Target, an ABC transporter ATPase from Flavobacteriales (possibly one domain of it): MQQSYNLFESLGNTSKVWLYLAERRLSDEEVRFTLENLSGFNATWSAHGKKLNSNATVLFNHIIVLAVDETLEVASGCSIDSSVHAIKKIGSALNVDFFNRMNVLVWNETDFMLVPFSQIRKNKGINYLNPLVSTLGEIRENWIIQS

Starting design, a 63-residue minibinder: QRSLRREIRRLARAIEKQGDPILAAYFRLARRLFRRLRSKSERRQLREVLAFIRQELREDERQ

Structure prediction before any mutation:
């Protein structure tokens, strides 16, 4: 959890976020590859010809977090589609699906584990990362929730 | 889309009856996506969220 509460310190709490959960744990090498590609994408990511105030990273060897502080420039439909394309290209290169919504990350006090979402609905007391957060503030303050 | 709007309305009633707070949260995501669609990717996400909700409701009924 240390990785999330200082996430993207320069971006405001209202920053819009998108999450992309890998269907398996990524190796450290795969994380480095992903970070390099995300950095390249973010360097030119724009809406209507203007650079977006954005950042991206990989957390817990499992999840891509993409954020845009929309107080300046708001992401357009084309901008959102280009970001999805960038994630798909990374996934293809690593042979990893980032768009499967059937799993969540469960916290067991030492590490995160992929668990089918159906188990979360059927069992109480499970601490997991909320897959429905939409702002950076939610990630910083309330990302882990209990089933 | 008229079909998406109709499905959202139908699911609203099913979610209220079922009472599962997690499914309710997913349904709220679906409604936000529908109100503010900006891209093809968001429309696809909406359809996938709705399909997930439908699948979970069908599983609950069989139990």
């Amino acid at each position: 959890m240390q990785q999330s509460y200082n996430l993207f310190e320069s971006l405001g709490n209202t920053s819009k976020v998108w999450l992309y959960l890998a269907e398996r744990r990524l190796s450290d090498e795969e994380v480095r590859f992903t970070l390099e590609n995300l950095s390249g994408f973010n360097a030119t990511w724009s809406a209507h010809g203007k650079k977006l105030n954005s950042n991206a990273t990989v957390l817990f060897n499992h999840i891509i977090v993409l954020a845009v502080d929309e107080t300046l420039e708001v992401a357009s439909g084309c901008s959102i589609d280009s970001s999805v394309h960038a994630i798909k290209k990374i996934g293809s290169a690593l042979n990893v699906d980032f768009f499967n919504r059937m799993n969540v990350l469960v916290w067991n006090e030492t590490d995160f584990m992929l668990v089918p979402f159906s188990q979360i609905r059927k069992n109480k007391g499970i601490n997991y990362l909320n897959p429905l957060v939409s702002t950076l503030g939610e990630i910083r303050e309330n990302w882990i929730i209990q089933s | 889309q008229r079909s998406l709007r109709r499905e959202i309305r139908r699911l609203a009633r099913a979610i209220e009856k079922q009472g599962d707070p997690i499914l309710a949260a997913y349904f709220r995501l679906a409604r936000r996506l529908f109100r503010r669609l900006r891209s093809k990717s968001e429309r696809r996400q909406l359809r996938e969220v709705l399909a997930f909700i439908r699948q979970e409701l069908r599983e609950d009924e069989r139990q």

The site ran from a target helix bearing G77, I80, D81 and V84, past loop residues R101 and M102, to F117, R121 and nearby L132. The binder met it with its second and third helices and the loops leading into them. All structures and binding effects here were inferred by computation, and none was observed experimentally.

The L23T/Y26R/K40R design was predicted to engage the target far less strongly than the starting incumbent, and no reliable pose emerged. Binder L23 had rested on target R121 and Y26 on target F117 and L132, while K40 was peripheral. Shrinking the leucine and putting a charge against a hydrophobic patch were both plausible causes.

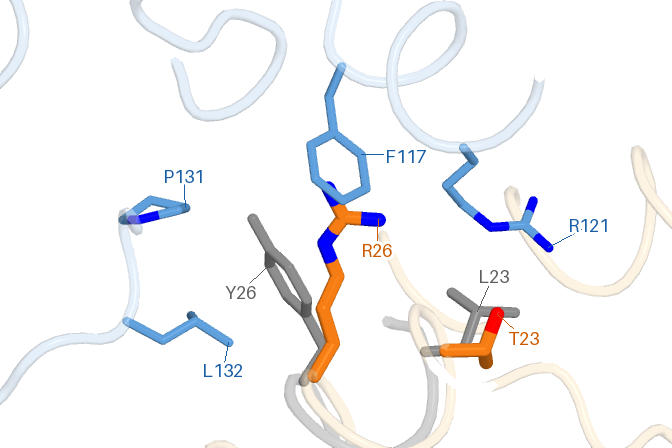
Y26R and L23T overlaid on the earlier pose near target F117, R121 and L132, with old side chains gray, new ones orange and target residues blue. In every panel, a dashed line is a polar contact in that particular model; some don't hold up in repeat predictions, and the text doesn't count them.

With I22T/R36Q/K40A, predicted affinity rose sharply, and this design became the incumbent. T22 kept isoleucine's contacts with target F117 and R121 but let go of I120. Q36 hydrogen-bonded to target S134, where arginine had found no steady partner, and A40 stayed peripheral. Elsewhere, binder R32 gained a salt bridge to target E138 and L33 reached target L132. A better seating of helix 2 may have explained the gain, though no single substitution could be credited.

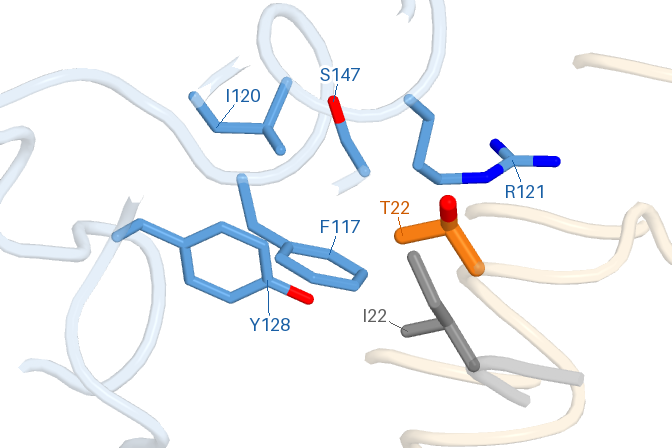
I22T beside target F117, I120 and R121.

L33I/Q36L/F52Y appeared highly unfavorable to predicted binding. The beta-branched I33 lost target L132, and L36 could not hydrogen-bond to target S134. Y52 kept phenylalanine's contacts with target M102 and F117 and added a hydrogen bond to the S118 backbone, which apparently did not make up for the losses on helix 2.

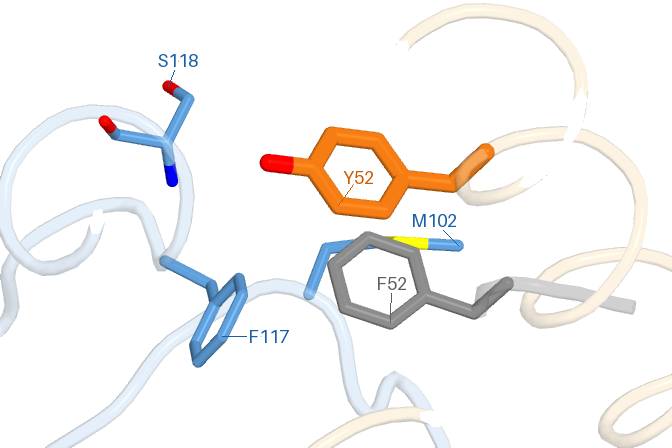
F52Y with target M102, F117 and S118.

In the L23M/S39W/Q45L/E56Y design, the modelled association was much weaker than the incumbent's, with no dependable placement. S39 had sat against target G77 and I80, probably leaving little room for tryptophan. The substitutions also removed Q45's hydrogen bond to target R101 and E56's salt bridge to target R121, and altered L23 beside that arginine.

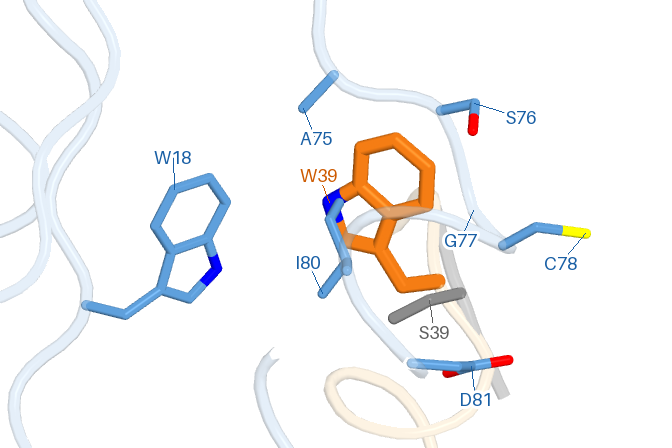
S39W superimposed on the earlier pose near target G77, I80 and D81.

Given A25N/L33Q, predicted binding rose, and both substitutions were carried forward. Q33 lay against target L132 as leucine had, while its amide added a hydrogen bond to the V133 backbone. That dual role seemed to suit a hydrophobic side chain flanked by available backbone. N25 only grazed target I145, and binder Q36 and E42 lost their hydrogen bonds to target S134 and W18.

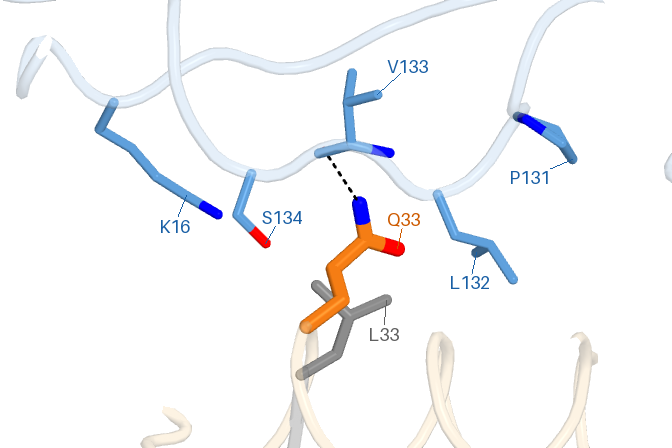
L33Q alongside target L132, V133 and S134.

Computationally, the binder carrying L29M/A30G/S41E bound less well than the incumbent. M29 still touched target L132, and G30 remained marginal. E41 gained a salt bridge to target K88 but gave up serine's side-chain hydrogen bond to D81, placing one acid beside another. Glycine may also have loosened helix 2, where Q33 lost its bond to the target backbone.

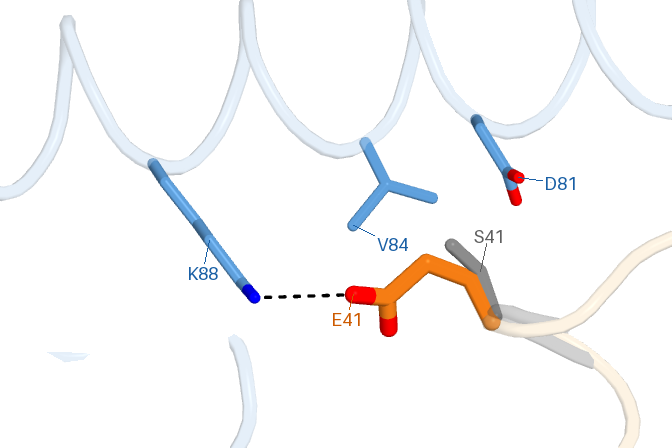
S41E among target D81, V84 and K88.

The Q18N/Y26H/S39A/E56M design was predicted to engage the target more strongly and took over as incumbent. H26 kept a ring against target F117 and L132, losing P131. A39 still fitted against target G77 and I80, without serine's bond to D81. M56 traded a salt bridge for nonpolar contact with target F117 and R121, perhaps a better match for that surface, while N18 stayed marginal. Binder Q36 regained target S134, and Q33 moved its hydrogen bond to the target L132 backbone.

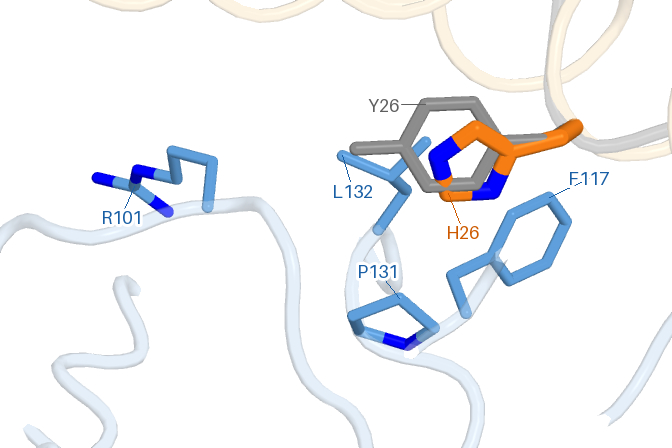
Y26H near target F117, P131 and L132.

With D20E/F52L, computed affinity held about steady, so the incumbent stayed. E20 preserved the salt bridge to target R121 and also lay along its side chain. L52 kept target M102 and exchanged F117 for R101, suggesting that an aromatic ring was not essential there.

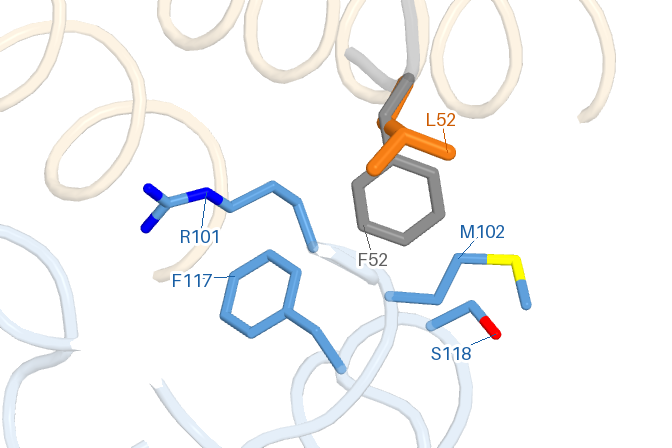
F52L with target R101, M102 and F117.

A30L/R32N/V49E proved very unfavorable to modelled binding. L30 and E49 both reached target R101 and M102, with E49 forming a salt bridge to the arginine. However, the pose shifted, N32 lost arginine's bonds to target E138 and the L132 backbone, and binder H26 and L29 came away from L132. The new contacts seemed to come at the cost of helix 2's hold.

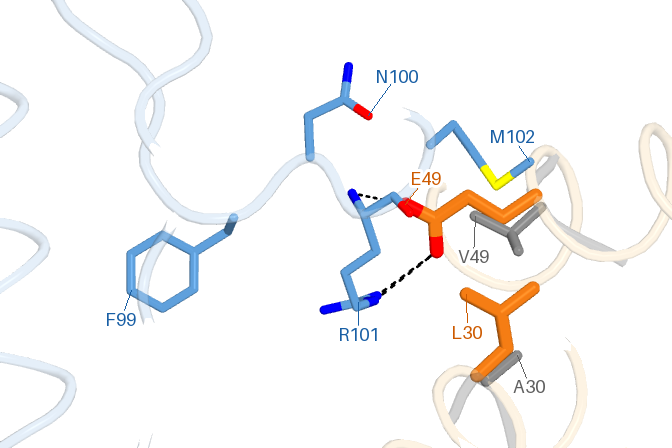
V49E and A30L near target R101 and M102, with the old binder laid onto the new pose.

In the N18Y/R32Q/R38L/Q45Y design, the predicted interaction was far weaker. L38 kept target I80 but lost arginine's salt bridge to E70 and hydrogen bond to the A75 backbone. Neither Q32 nor Y18 held a steady contact, and Y45 lay against target R101 and L132 without glutamine's hydrogen bond. Losing polar anchors in separate parts of the site was the likely cause.

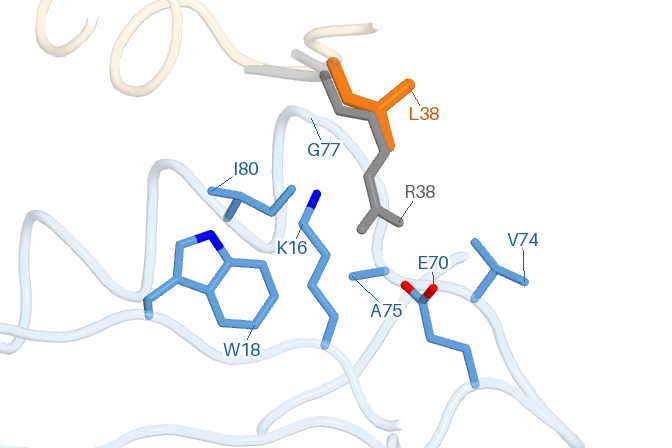
R38L near target E70, A75 and I80.

Given N18D/L29G, predicted binding stayed roughly level, and neither substitution was kept. D18 lost a faint contact with target R121, and G29 scarcely reached target L132. Binder H26 picked up target P131 and M56 gained a backbone hydrogen bond to target R121, possibly compensating. Leucine's contact at 29 thus looked dispensable.

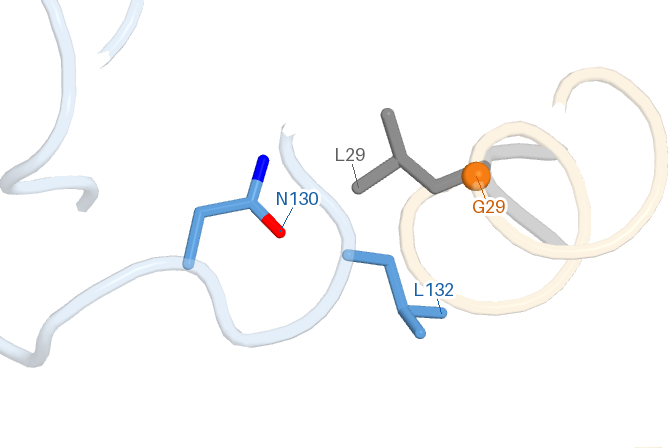
L29G beside target N130 and L132.

Computationally, the binder carrying R32H/M56L bound far worse than the incumbent and could not be placed reliably. Histidine, shorter and mostly uncharged, was unlikely to reproduce R32's salt bridge to target E138. Branched leucine may also have fitted target F117 and R121 less well than flexible methionine.

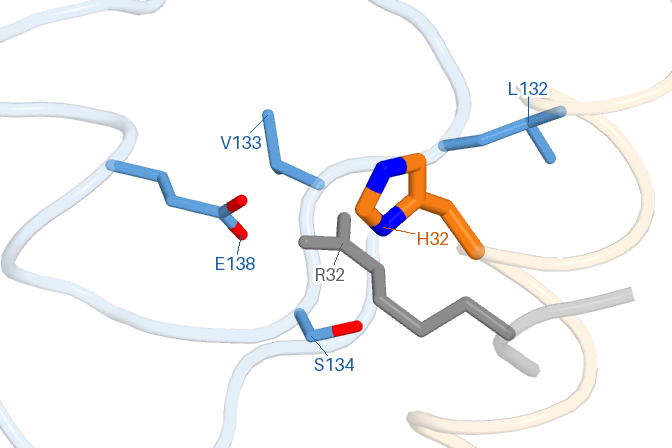
R32H overlaid on the earlier pose near target L132 and E138.

The L23S/S41T/E42S/V49A design was predicted to engage much less strongly, again without a trustworthy pose. Smaller side chains replaced L23 against target R121, V49 against target R101, and E42, which had touched target I80 and hydrogen-bonded to W18. Threonine kept a hydroxyl at 41, but its methyl may have crowded target D81 and V84.

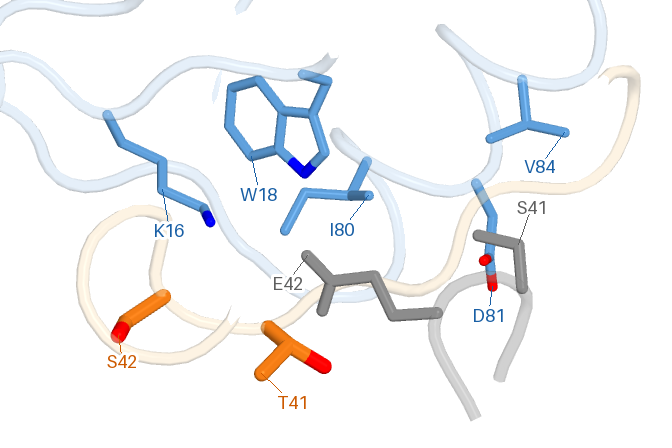
S41T and E42S superimposed on the earlier pose near target W18, I80, D81 and V84.

With D20N/R32Y/Q36E/M56F, predicted affinity fell steeply and the binding mode became uncertain. The substitutions removed the charges that had paired D20 with target R121 and R32 with target E138. They also put an acid at 36, by target S134, and a rigid ring where M56 had met target F117 and R121.

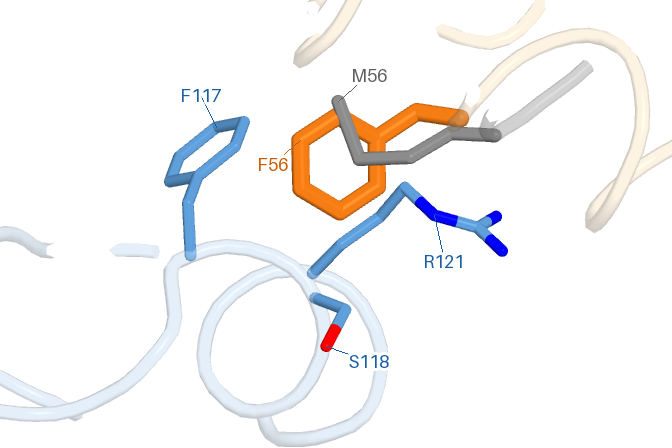
M56F with target F117, S118 and R121.

Q33L/A39V/E42N/V49A seemed strongly unfavorable to predicted binding and yielded no credible pose. Leucine lacked Q33's amide for the target backbone, though earlier incumbents had tolerated it. Valine may have crowded target G77, while the shorter N42 and A49 may have fallen short of target W18 and R101.

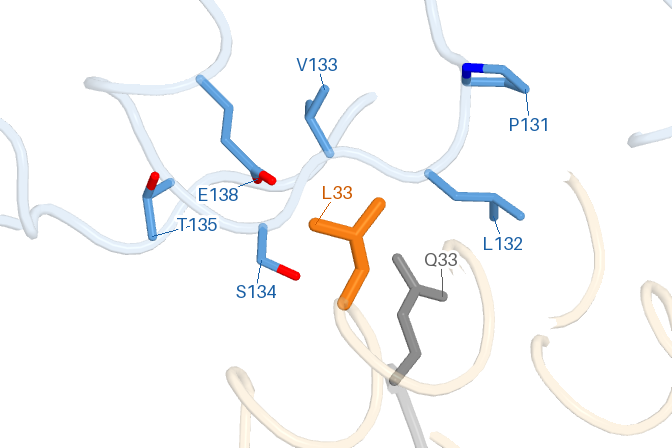
Q33L overlaid on the earlier pose near target L132, V133 and S134.

In the L29M/A39V/E42K/F52Y design, the computed association was much weaker, with no settled placement. K42 reversed the charge beside target W18, and V39 again added bulk against target G77 and I80. M29 and Y52 altered side chains facing target L132 and F117, respectively, but without a pose the blame could not be divided.

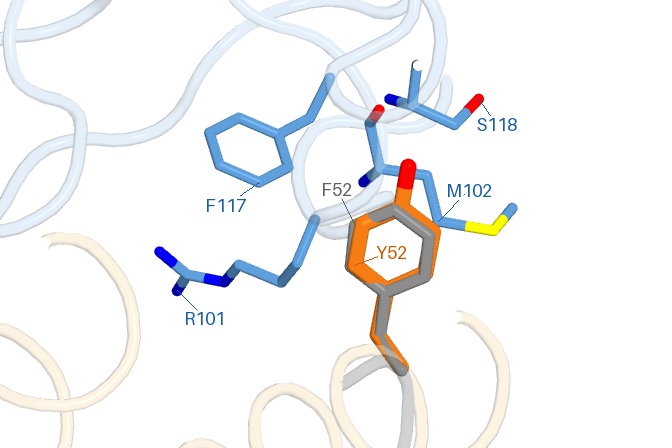
F52Y superimposed on the earlier pose near target M102, F117 and S118.

The best design overall was the incumbent that emerged from Q18N/Y26H/S39A/E56M, which also carried I22T/R36Q/K40A and A25N/L33Q. It was predicted to bind far better than the start, with a confidently modelled interface.

Its sequence: QRSLRREIRRLARAIEKNGDPTLANHFRLARRQFRQLRAASERRQLREVLAFIRQMLREDERQ

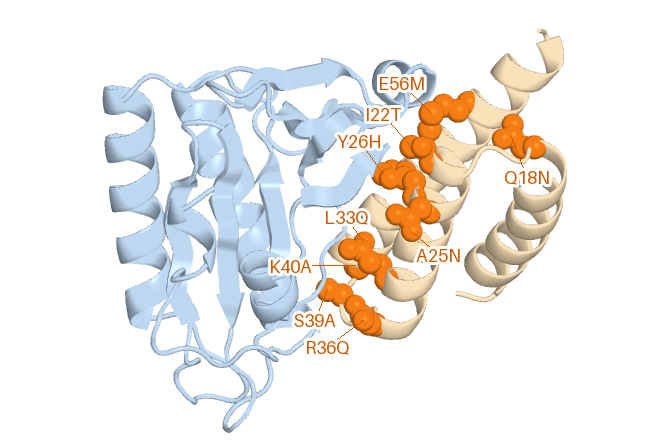
The whole final complex, with the target pale blue, the binder pale orange and side chains that differ from the start shown as orange spheres.

Since substitutions always came in groups, the preferences at single positions remained inferences. Along target L132, V133, S134 and E138, the predictions favored arginine at binder position 32 and glutamines at 33 and 36 as polar partners. Every design that replaced R32 fared far worse. Around target F117 and R121, they favored T22, L23, a neutral ring at 26, flexible M56 and acids at 20 and 60. Target R101 and M102 were covered by binder Q45, V49 and either phenylalanine or leucine at 52. Toward target W18, E70, I80 and D81, the favored binder residues were R38, a small side chain at 39, S41 and E42.

Binder positions 18 and 29 seemed more forgiving. The predictions argued against designs with bulk at 39, tyrosine at 52 or replacements for L23, E42 or V49, and against giving up established polar anchors for a new salt bridge elsewhere.